# A nanobody against a putative transcriptional regulator from Bacillota

The site on this putative transcriptional regulator from Bacillota posed a problem of mixed chemistry: aromatic rings lay among acidic and basic side chains on a largely helical surface. Covering rings is generally favorable, but stripping water from nearby charges is costly unless the binder supplies polar partners. Every structure and outcome here came from computation, so the rankings describe predicted binding, and nothing was measured.

Target sequence: MIKFKLDRLLFEKGNMKIPKLQEMSGVNKNTLYAIYKGSITRVDVSVIDRICSALNVQPGDLMEYVKEESADAAQVQSYPFLG

Starting nanobody: EVQLVESGGGLVQPGGSLRLSCAASGRLSSNAMMAWYRQAPGKGRELVAGIFFSGSIYYADSVKGRFTISRDNAKNTLYLQMNSLRPEDTAVYYCVAVDPDSDGDYGMGEDDFDYWGQGTLVTVSS

Here is the predicted structure of the unmutated complex.
């Protein structure tokens, strides 16, 4: 699945808060909260552009692909930790 | 109200392992942001590891590769597996949480968490 890393990026930028990012990017506040919470399913590429510009990052810093677990282990997390 | 109760602390030799548990009681949502903070004697509190609302995981550089954070949503329990322990890991470890319904500005700083456990002491004796 595609996951956004906005939460980590804002923390690494000194625990920057959504109202500040809204001011810097011009992106709708509800959109930023949805990206932060991981509840967003559609996003305009212009939103990606504005966030990357505001934070001085690349799109690959903002999102990643995470492999899903096998269907044989329904309702399990990704690979379990062994230790 | 939500209550967080840590367990699993204790005395351990350098290179040893401990597993901390944090049981959440009350109405903490399954997608709450949860983390472990620690405070060494005479020092400020620092973030050790956290699970964001999105499920993304953060580790402090000082623990990366040695500590593993995980959560069992069915049991409402947060874990911290601590391997290869060092004397500088000696601290009181706090479980912390915040719900996504909070009116706050979301973050992982000390002031961003509504719920704090009482702490569990980890002592790594050299």
């Amino acid at each position: 699945m595609i996951k956004f890393k906005l939460d980590r990026l804002l923390f690494e930028k000194g625990n920057m808060k959504i109202p500040k990012l809204q001011e810097m990017s011009g992106v709708n506040k509800n959109t930023l909260y949805a990206i932060y919470k991981g509840s967003i399913t559609r996003v305009d590429v212009s939103v990606i552009d504005r966030i990357c510009s505001a934070l001085n990052v690349q799109p690959g810093d903002l999102m990643e692909y995470v492999k899903e677990e096998s269907a044989d282990a329904a309702q399990v997390q990704s690979y379990p930790f062994l230790g | 109200e939500v209550q967080l109760v840590e367990s699993g602390g204790g005395l351990v030799q350098p290179g040893g392992s401990l597993r901390l548990s944090c049981a959440a009681s009350g109405r903490l949502s399954s997608n709450a942001m949860m983390a472990w903070y620690r405070q060494a004697p005479g020092k400020g509190r620092e973030l050790v590891a956290g699970i964001f609302f999105s499920g993304s995981i953060y580790y402090a550089d000082s623990v990366k590769g040695r500590f593993t954070i995980s959560r069992d949503n069915a049991k409402n329990t947060l874990y911290l597996q601590m391997n290869s322990l060092r004397p500088e890991d000696t601290a009181v470890y706090y479980c912390v949480a915040v719900d996504p319904d909070s009116d706050g500005d979301y973050g992982m700083g000390e002031d961003d968490f509504d719920y704090w456990g009482q702490g569990t002491l980890v002592t790594v004796s050299s």

Residues are numbered sequentially along each chain, without an antibody numbering scheme. Initially, the binder's second and third complementarity-determining loops, CDR2 and CDR3, made most of the interface, helped by framework Leu47. Every swap was made in the binder, and each trial was compared with the parent sequence, meaning the best design up to that point.

1. The combination of p.Met33Pro, p.Pro100Leu and p.Asp114Ala ranked far lower than the starting design. In CDR1, position 33 lost a light touch on target Tyr36, and in CDR3, position 100 lost one on target Lys37, while position 114 had no steady contact either way. The binder shifted, no single swap could be blamed, and all were discarded.

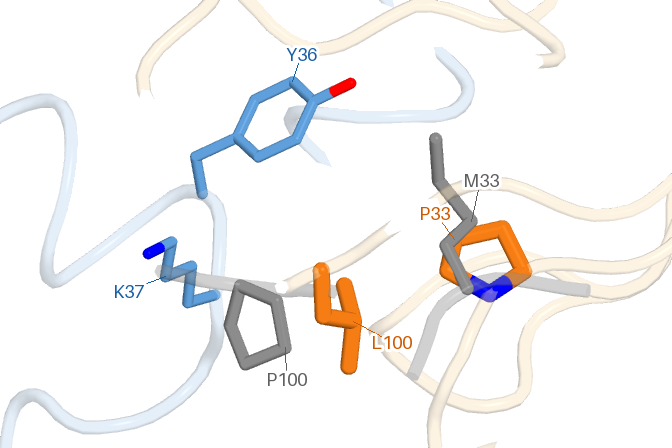
The p.Met33Pro and p.Pro100Leu swaps, with old side chains in gray, new ones in orange, and target Tyr36 and Lys37 in blue. Here and below, any dashes link polar atoms that lie close in one sampled model; only those that persist from model to model count as bonds in the text.

2. With p.Tyr58Met, p.Val98Leu and p.Gly104Thr, the design ranked higher and became the parent sequence. Methionine at CDR2 position 58 lay against target Phe11, as tyrosine had. In CDR3, position 98 remained without steady contact, and position 104 stopped grazing target Tyr33. A flexible chain may have suited Phe11 better, but the swaps' contributions could not be separated.

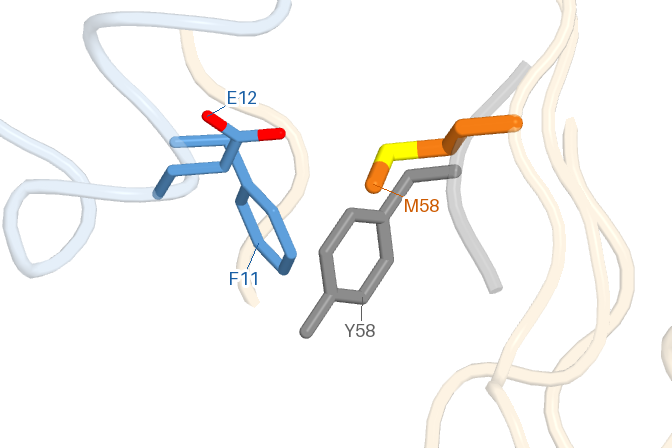
The p.Tyr58Met swap beside target Phe11 and Glu12.

3. On its own, p.Met58Gln ranked higher and was carried forward. Glutamine kept the contact with target Phe11, and binder Phe52 regained the packing against target Tyr36 seen in the starting design. Glutamine has roughly methionine's reach but ends in an amide, so it plausibly covered the ring while sitting more comfortably among the target's nearby charges.

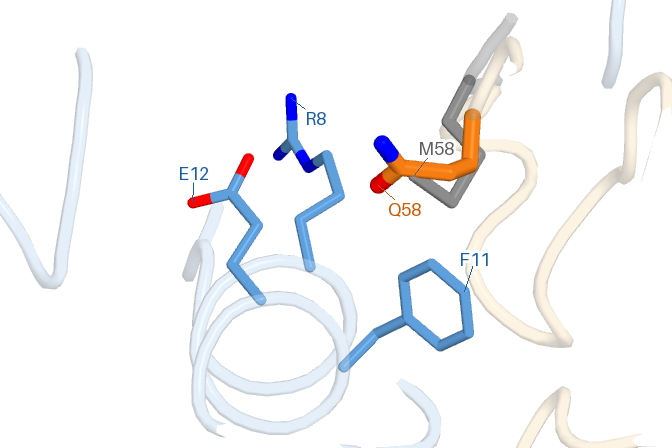
The p.Met58Gln swap with target Arg8, Phe11 and Glu12.

4. Together, p.Met33Pro, p.Gln58Val and p.Pro100Val ranked far lower, leaving the parent sequence unchanged. Val58 still met target Phe11, and Val100 brushed target Lys37 as proline had. However, the binder moved, its positions 33 and 52 came off target Tyr36, and its Ser56 lost a hydrogen bond to target Lys3. The disturbance thus extended beyond the edited residues.

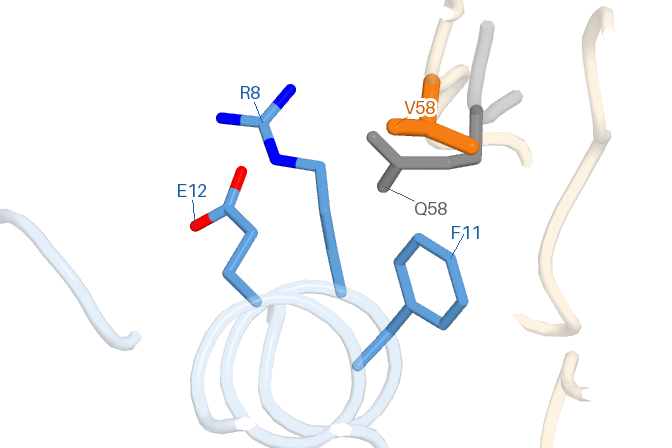
Target Arg8, Phe11 and Glu12 around p.Gln58Val.

5. The charge reversal p.Asp112Arg ranked far lower and was dropped. In CDR3, Asp112 had formed a salt bridge with target Lys17 and a hydrogen bond to target Asn15. The variant could not be placed confidently, probably because arginine replaced an attraction to the lysine with repulsion.

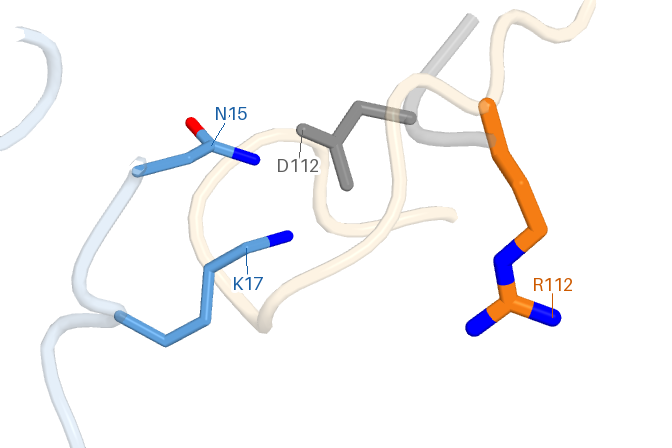
The p.Asp112Arg variant laid onto the parent's pose, with target Asn15 and Lys17.

6. Enlarging a CDR2 ring through p.Phe53Trp gave a design that ranked lower, so phenylalanine stayed. Phe53 had rested against target Tyr36 and Lys37, whereas tryptophan kept only the lysine. The binder shifted and its Met33 also left Tyr36, suggesting that the larger indole fitted this space poorly.

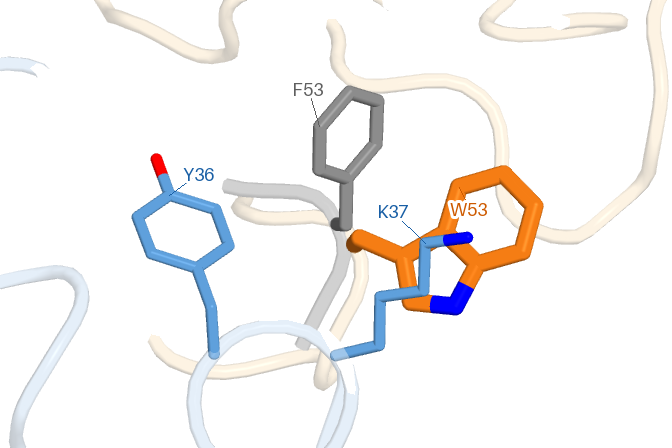
The p.Phe53Trp swap next to target Tyr36 and Lys37.

7. The p.Gln58Gly swap ranked far lower and was set aside. Without a side chain, position 58 no longer reached target Phe11. Binder Phe52 moved from target Tyr36 to Phe11, and binder Ser56 lost its hydrogen bonds to target Lys3 and Arg8. A side chain here apparently helped keep CDR2 in register.

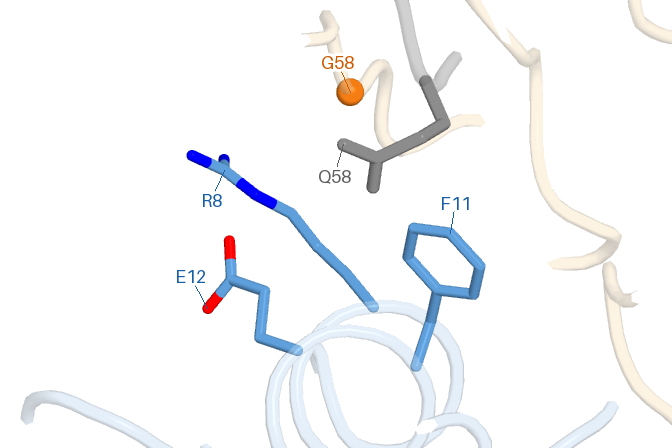
The site of p.Gln58Gly, with target Arg8, Phe11 and Glu12.

8. With p.Pro100Asn, the design ranked far lower, and the parent sequence stood. Proline had only grazed target Lys37, too little to explain the drop directly. Asparagine made no lasting contact, the pose changed, and binder Met33 left target Tyr36. Proline's restricted backbone may have been shaping CDR3.

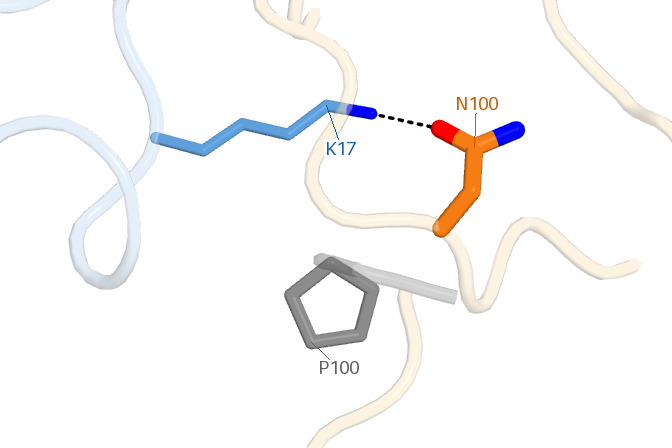
The p.Pro100Asn swap near target Lys17, with the old binder laid onto the new pose.

9. A variant carrying p.Ile51Trp, p.Phe53Trp and p.Asp112Tyr ranked far lower and was not kept. No reliable pose emerged. Binder Ile51 in CDR2 had made no steady contact, Trp53 had already fared poorly alone, and Tyr112 lacked the charge that paired with target Lys17. Any of these changes could have contributed.

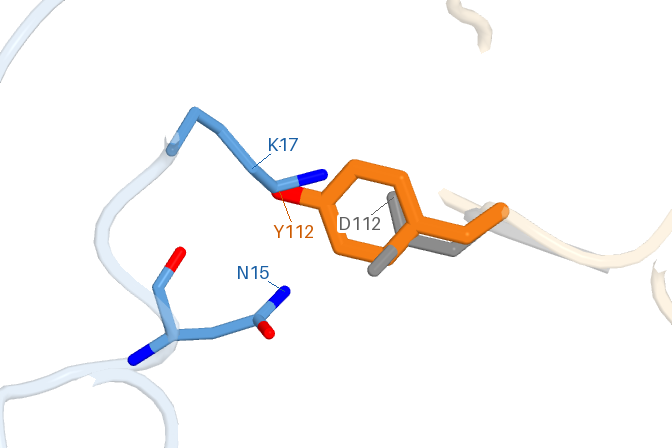
The p.Asp112Tyr swap with target Asn15 and Lys17, the variant superposed on the parent's pose.

10. The CDR2 swaps p.Phe52Ile, p.Gly55Ala and p.Ile57Leu ranked far lower as a group and were rejected. Phe52 had nestled against target Asp7, Arg8 and Tyr36, while Gly55 had skimmed target Lys3 and Gln75, and Ile57 target Arg8. Losing the ring was a plausible cause, though the variant had no dependable placement to inspect.

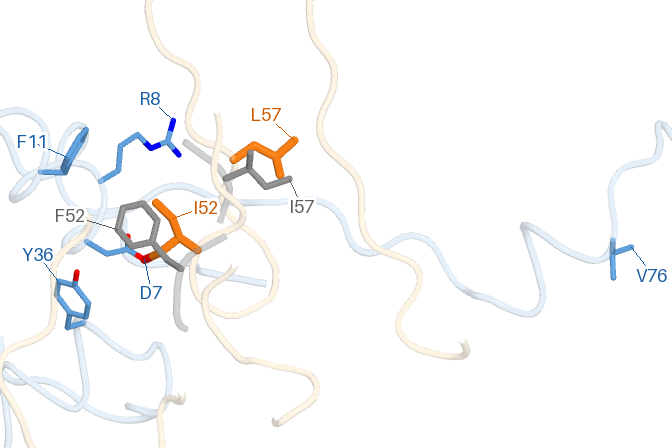
The p.Phe52Ile and p.Ile57Leu swaps among target Asp7, Arg8, Phe11, Tyr36 and Val76.

11. Tested alone, p.Met33Pro ranked far lower, and methionine was retained. Met33 had leaned on target Tyr36, and the variant's position was uncertain. Proline removes both a long side chain and a backbone hydrogen bond donor, so packing or loop shape could have suffered. This swap may have been enough to sink trials 1 and 4.

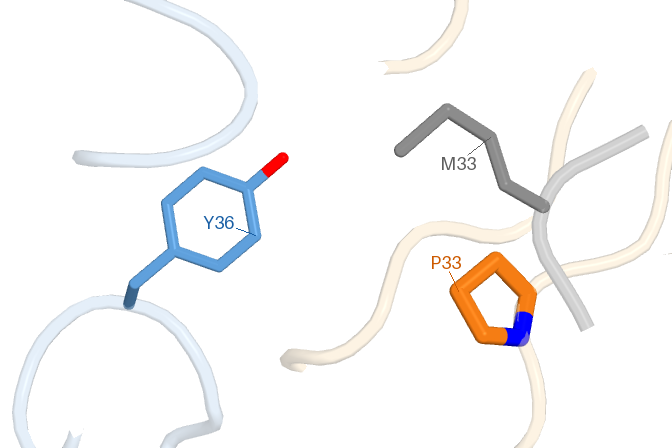
The p.Met33Pro swap beside target Tyr36.

12. The single swap p.Phe52Leu ranked far lower and went no further. Leucine held on to target Asp7 and Arg8 but missed Tyr36, and binder Ser56 lost its packing and hydrogen bond with Arg8. Hydrophobicity alone seemed insufficient without the reach and flat face of the ring.

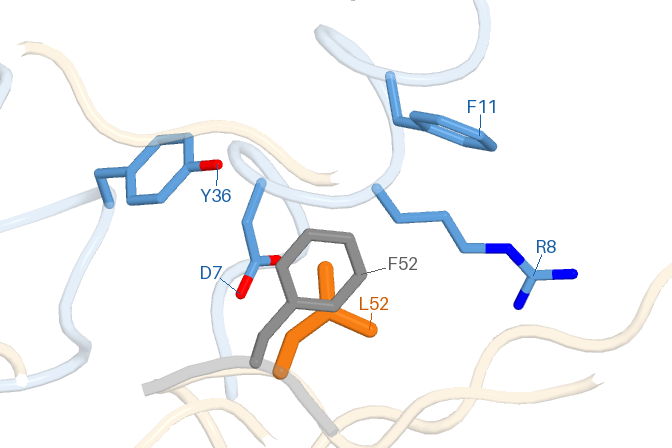
Target Asp7, Arg8, Phe11 and Tyr36 around p.Phe52Leu.

13. After p.Ser56Tyr, the design ranked far lower, so serine remained. This small CDR2 residue had hydrogen-bonded to target Lys3 and Arg8. Tyrosine still lay against Arg8 but bonded instead to the backbone of the target's terminal Gly83, and binder Phe52 slid from target Tyr36 to Phe11. The hydroxyl was probably carried too far out for its original partners.

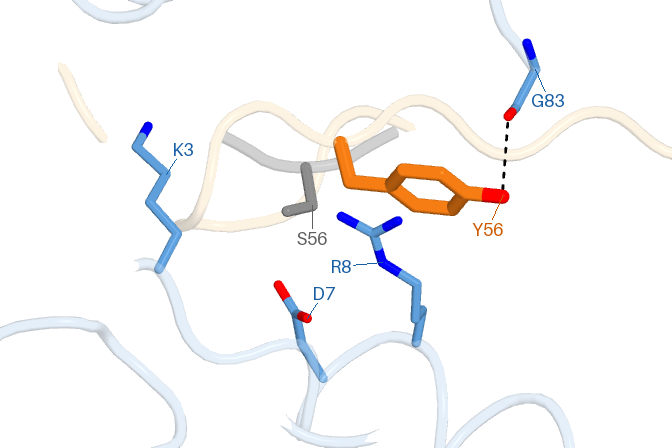
The p.Ser56Tyr swap with target Lys3, Asp7, Arg8 and Gly83.

14. The p.Gly55Pro variant ranked far lower and was abandoned. Glycine's faint contacts with target Lys3 and Gln75 vanished, the binder moved, and its Met33 parted from target Tyr36. Glycine can adopt backbone angles closed to proline, so distortion of CDR2 seemed likelier to matter than those faint contacts.

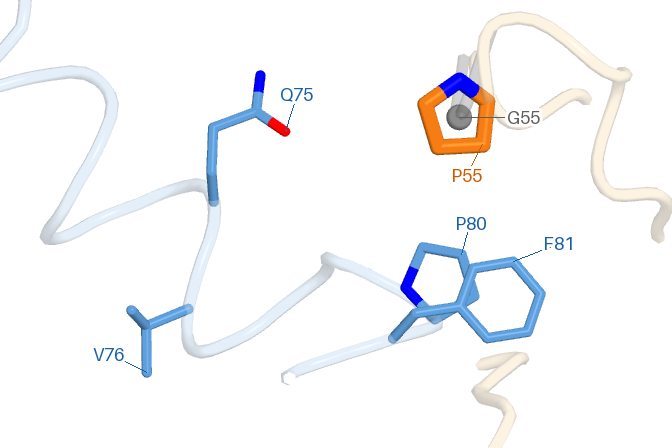
The p.Gly55Pro swap near target Gln75, Val76, Pro80 and Phe81.

15. Combining p.Phe52Asn, p.Ser56Thr and p.Tyr106Glu produced a design that ranked far lower, and the parent sequence held. No trustworthy complex was predicted. The swaps removed the Phe52 ring, added a branch at position 56, and replaced the CDR3 tyrosine that had covered target Tyr33, Tyr36 and Lys37. Lost aromatic packing was a reasonable but untested explanation.

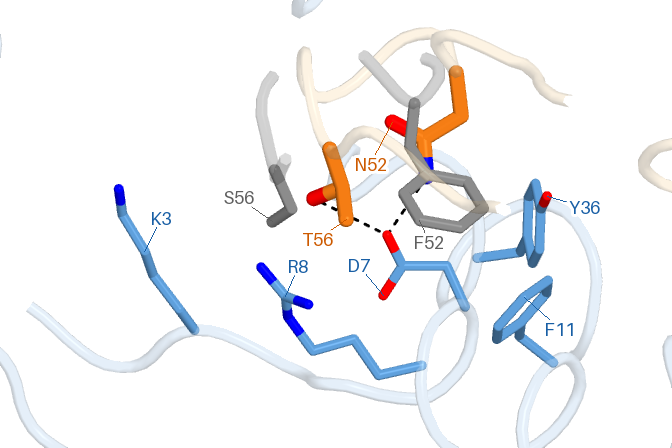
The p.Phe52Asn and p.Ser56Thr swaps with target Lys3, Asp7, Arg8, Phe11 and Tyr36.

16. In CDR3, p.Gly107Asn ranked far lower and was not adopted. Glycine had lightly touched target Asn15, Lys17 and Tyr36. Asparagine pressed against these and Phe11, and hydrogen-bonded to Asn15, Tyr36 and the backbone of target Met16. Yet the binder was displaced and its Met33 lost Tyr36, so making room for a side chain apparently cost more than the new contacts returned.

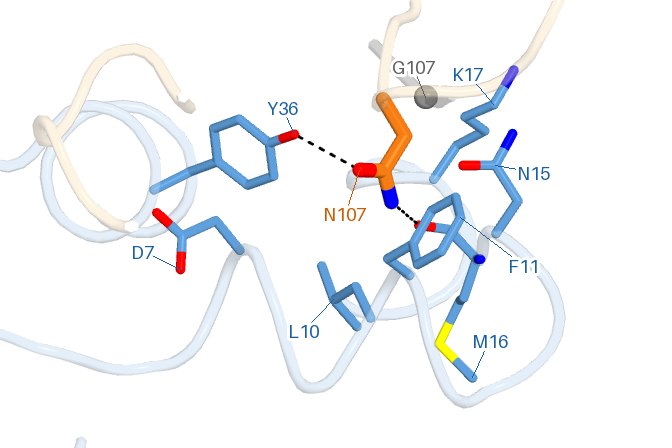
The p.Gly107Asn swap amid target Asp7, Leu10, Phe11, Asn15, Met16, Lys17 and Tyr36.

17. The set p.Phe53Tyr, p.Ser54Arg and p.Tyr106Val ranked far lower and was discarded. Binder Ser54 had hydrogen-bonded to target Asp7, while binder Phe53 and Tyr106 had shared target Tyr36 and Lys37. With no convincing pose, possible crowding in CDR2 could not be distinguished from loss of the CDR3 ring.

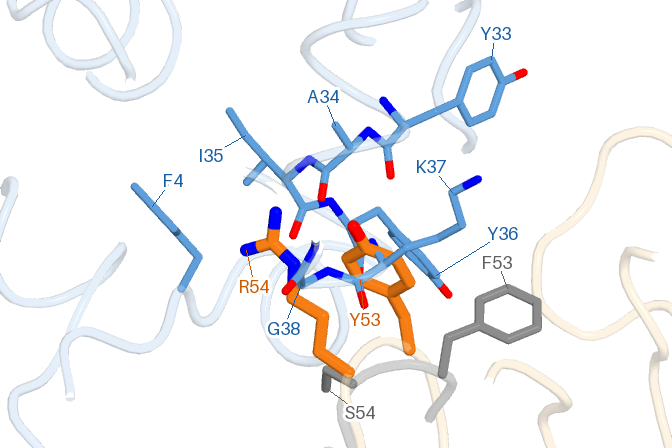
The p.Ser54Arg and p.Phe53Tyr swaps laid onto the parent's pose, with target Phe4 and Tyr33 through Ser39.

18. With p.Ser29Phe, p.Met33Pro and p.Gln58Val, the design ranked far lower, and nothing was carried forward. Position 29 in CDR1 made no steady contact in either form, and Val58 met target Arg8 and Phe11. In the shifted complex, binder positions 33 and 52 left target Tyr36, and binder Ser56 lost its hydrogen bonds. Given trial 11, proline was the leading suspect, leaving valine's own effect unknown.

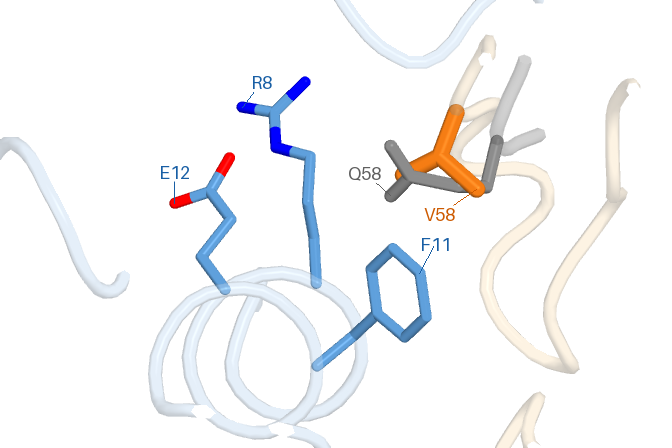
The p.Gln58Val swap alongside target Arg8, Phe11 and Glu12.

19. The p.Asp105Ile swap ranked lower, leaving the parent sequence in place. This CDR3 aspartate had only brushed target Lys17, Pro19 and Tyr33, whereas isoleucine settled against Lys17 and Pro19. The closer packing perhaps failed to repay the loss of a negative charge near the lysine.

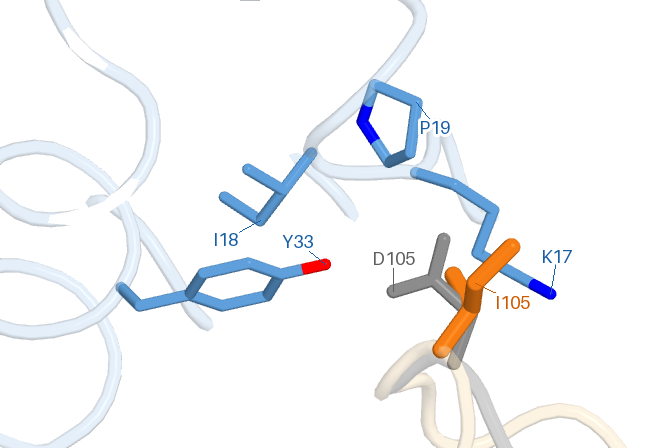
The p.Asp105Ile swap with target Lys17, Ile18, Pro19 and Tyr33.

The best design overall came from trial 3 and differed from the start by p.Tyr58Gln, p.Val98Leu and p.Gly104Thr. It ranked far higher than the starting nanobody, and its interface was predicted with confidence.

Final sequence: EVQLVESGGGLVQPGGSLRLSCAASGRLSSNAMMAWYRQAPGKGRELVAGIFFSGSIQYADSVKGRFTISRDNAKNTLYLQMNSLRPEDTAVYYCVALDPDSDTDYGMGEDDFDYWGQGTLVTVSS

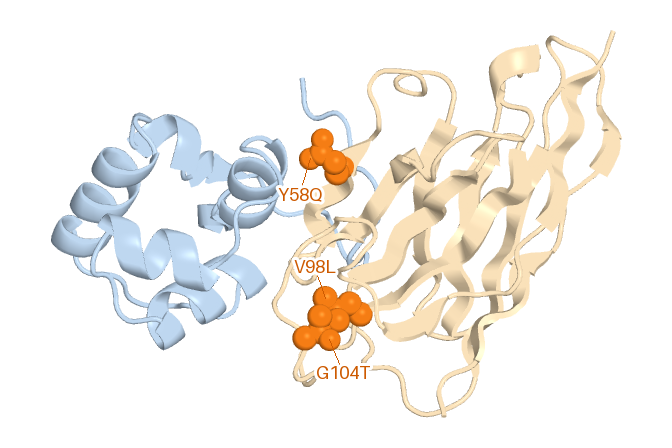
The whole final complex, with the target in pale blue, the binder in pale orange, and side chains that differ from the start as orange spheres.

The predictions favored a binder that surrounded target Tyr36 with Met33, Phe52, Phe53 and Tyr106, with phenylalanine preferred to leucine at 52 and to tryptophan at 53. Target Phe11 was covered by binder Leu47, Met108 and position 58, where flexible, polar glutamine did best. Short polar side chains on the binder met the surrounding groups: Ser54 paired with target Asp7, Ser56 with target Lys3 and Arg8, and acidic Asp112 with target Asn15 and Lys17.

The predictions also favored keeping binder Gly55, Pro100, Asp105 and Gly107, although these hardly touched the target. They disfavored proline at 33 or 55, a bulky ring at 56, glycine at 58 and arginine at 112. Extra contacts were no guarantee of better predicted binding, particularly when they came at the expense of packing around target Tyr36.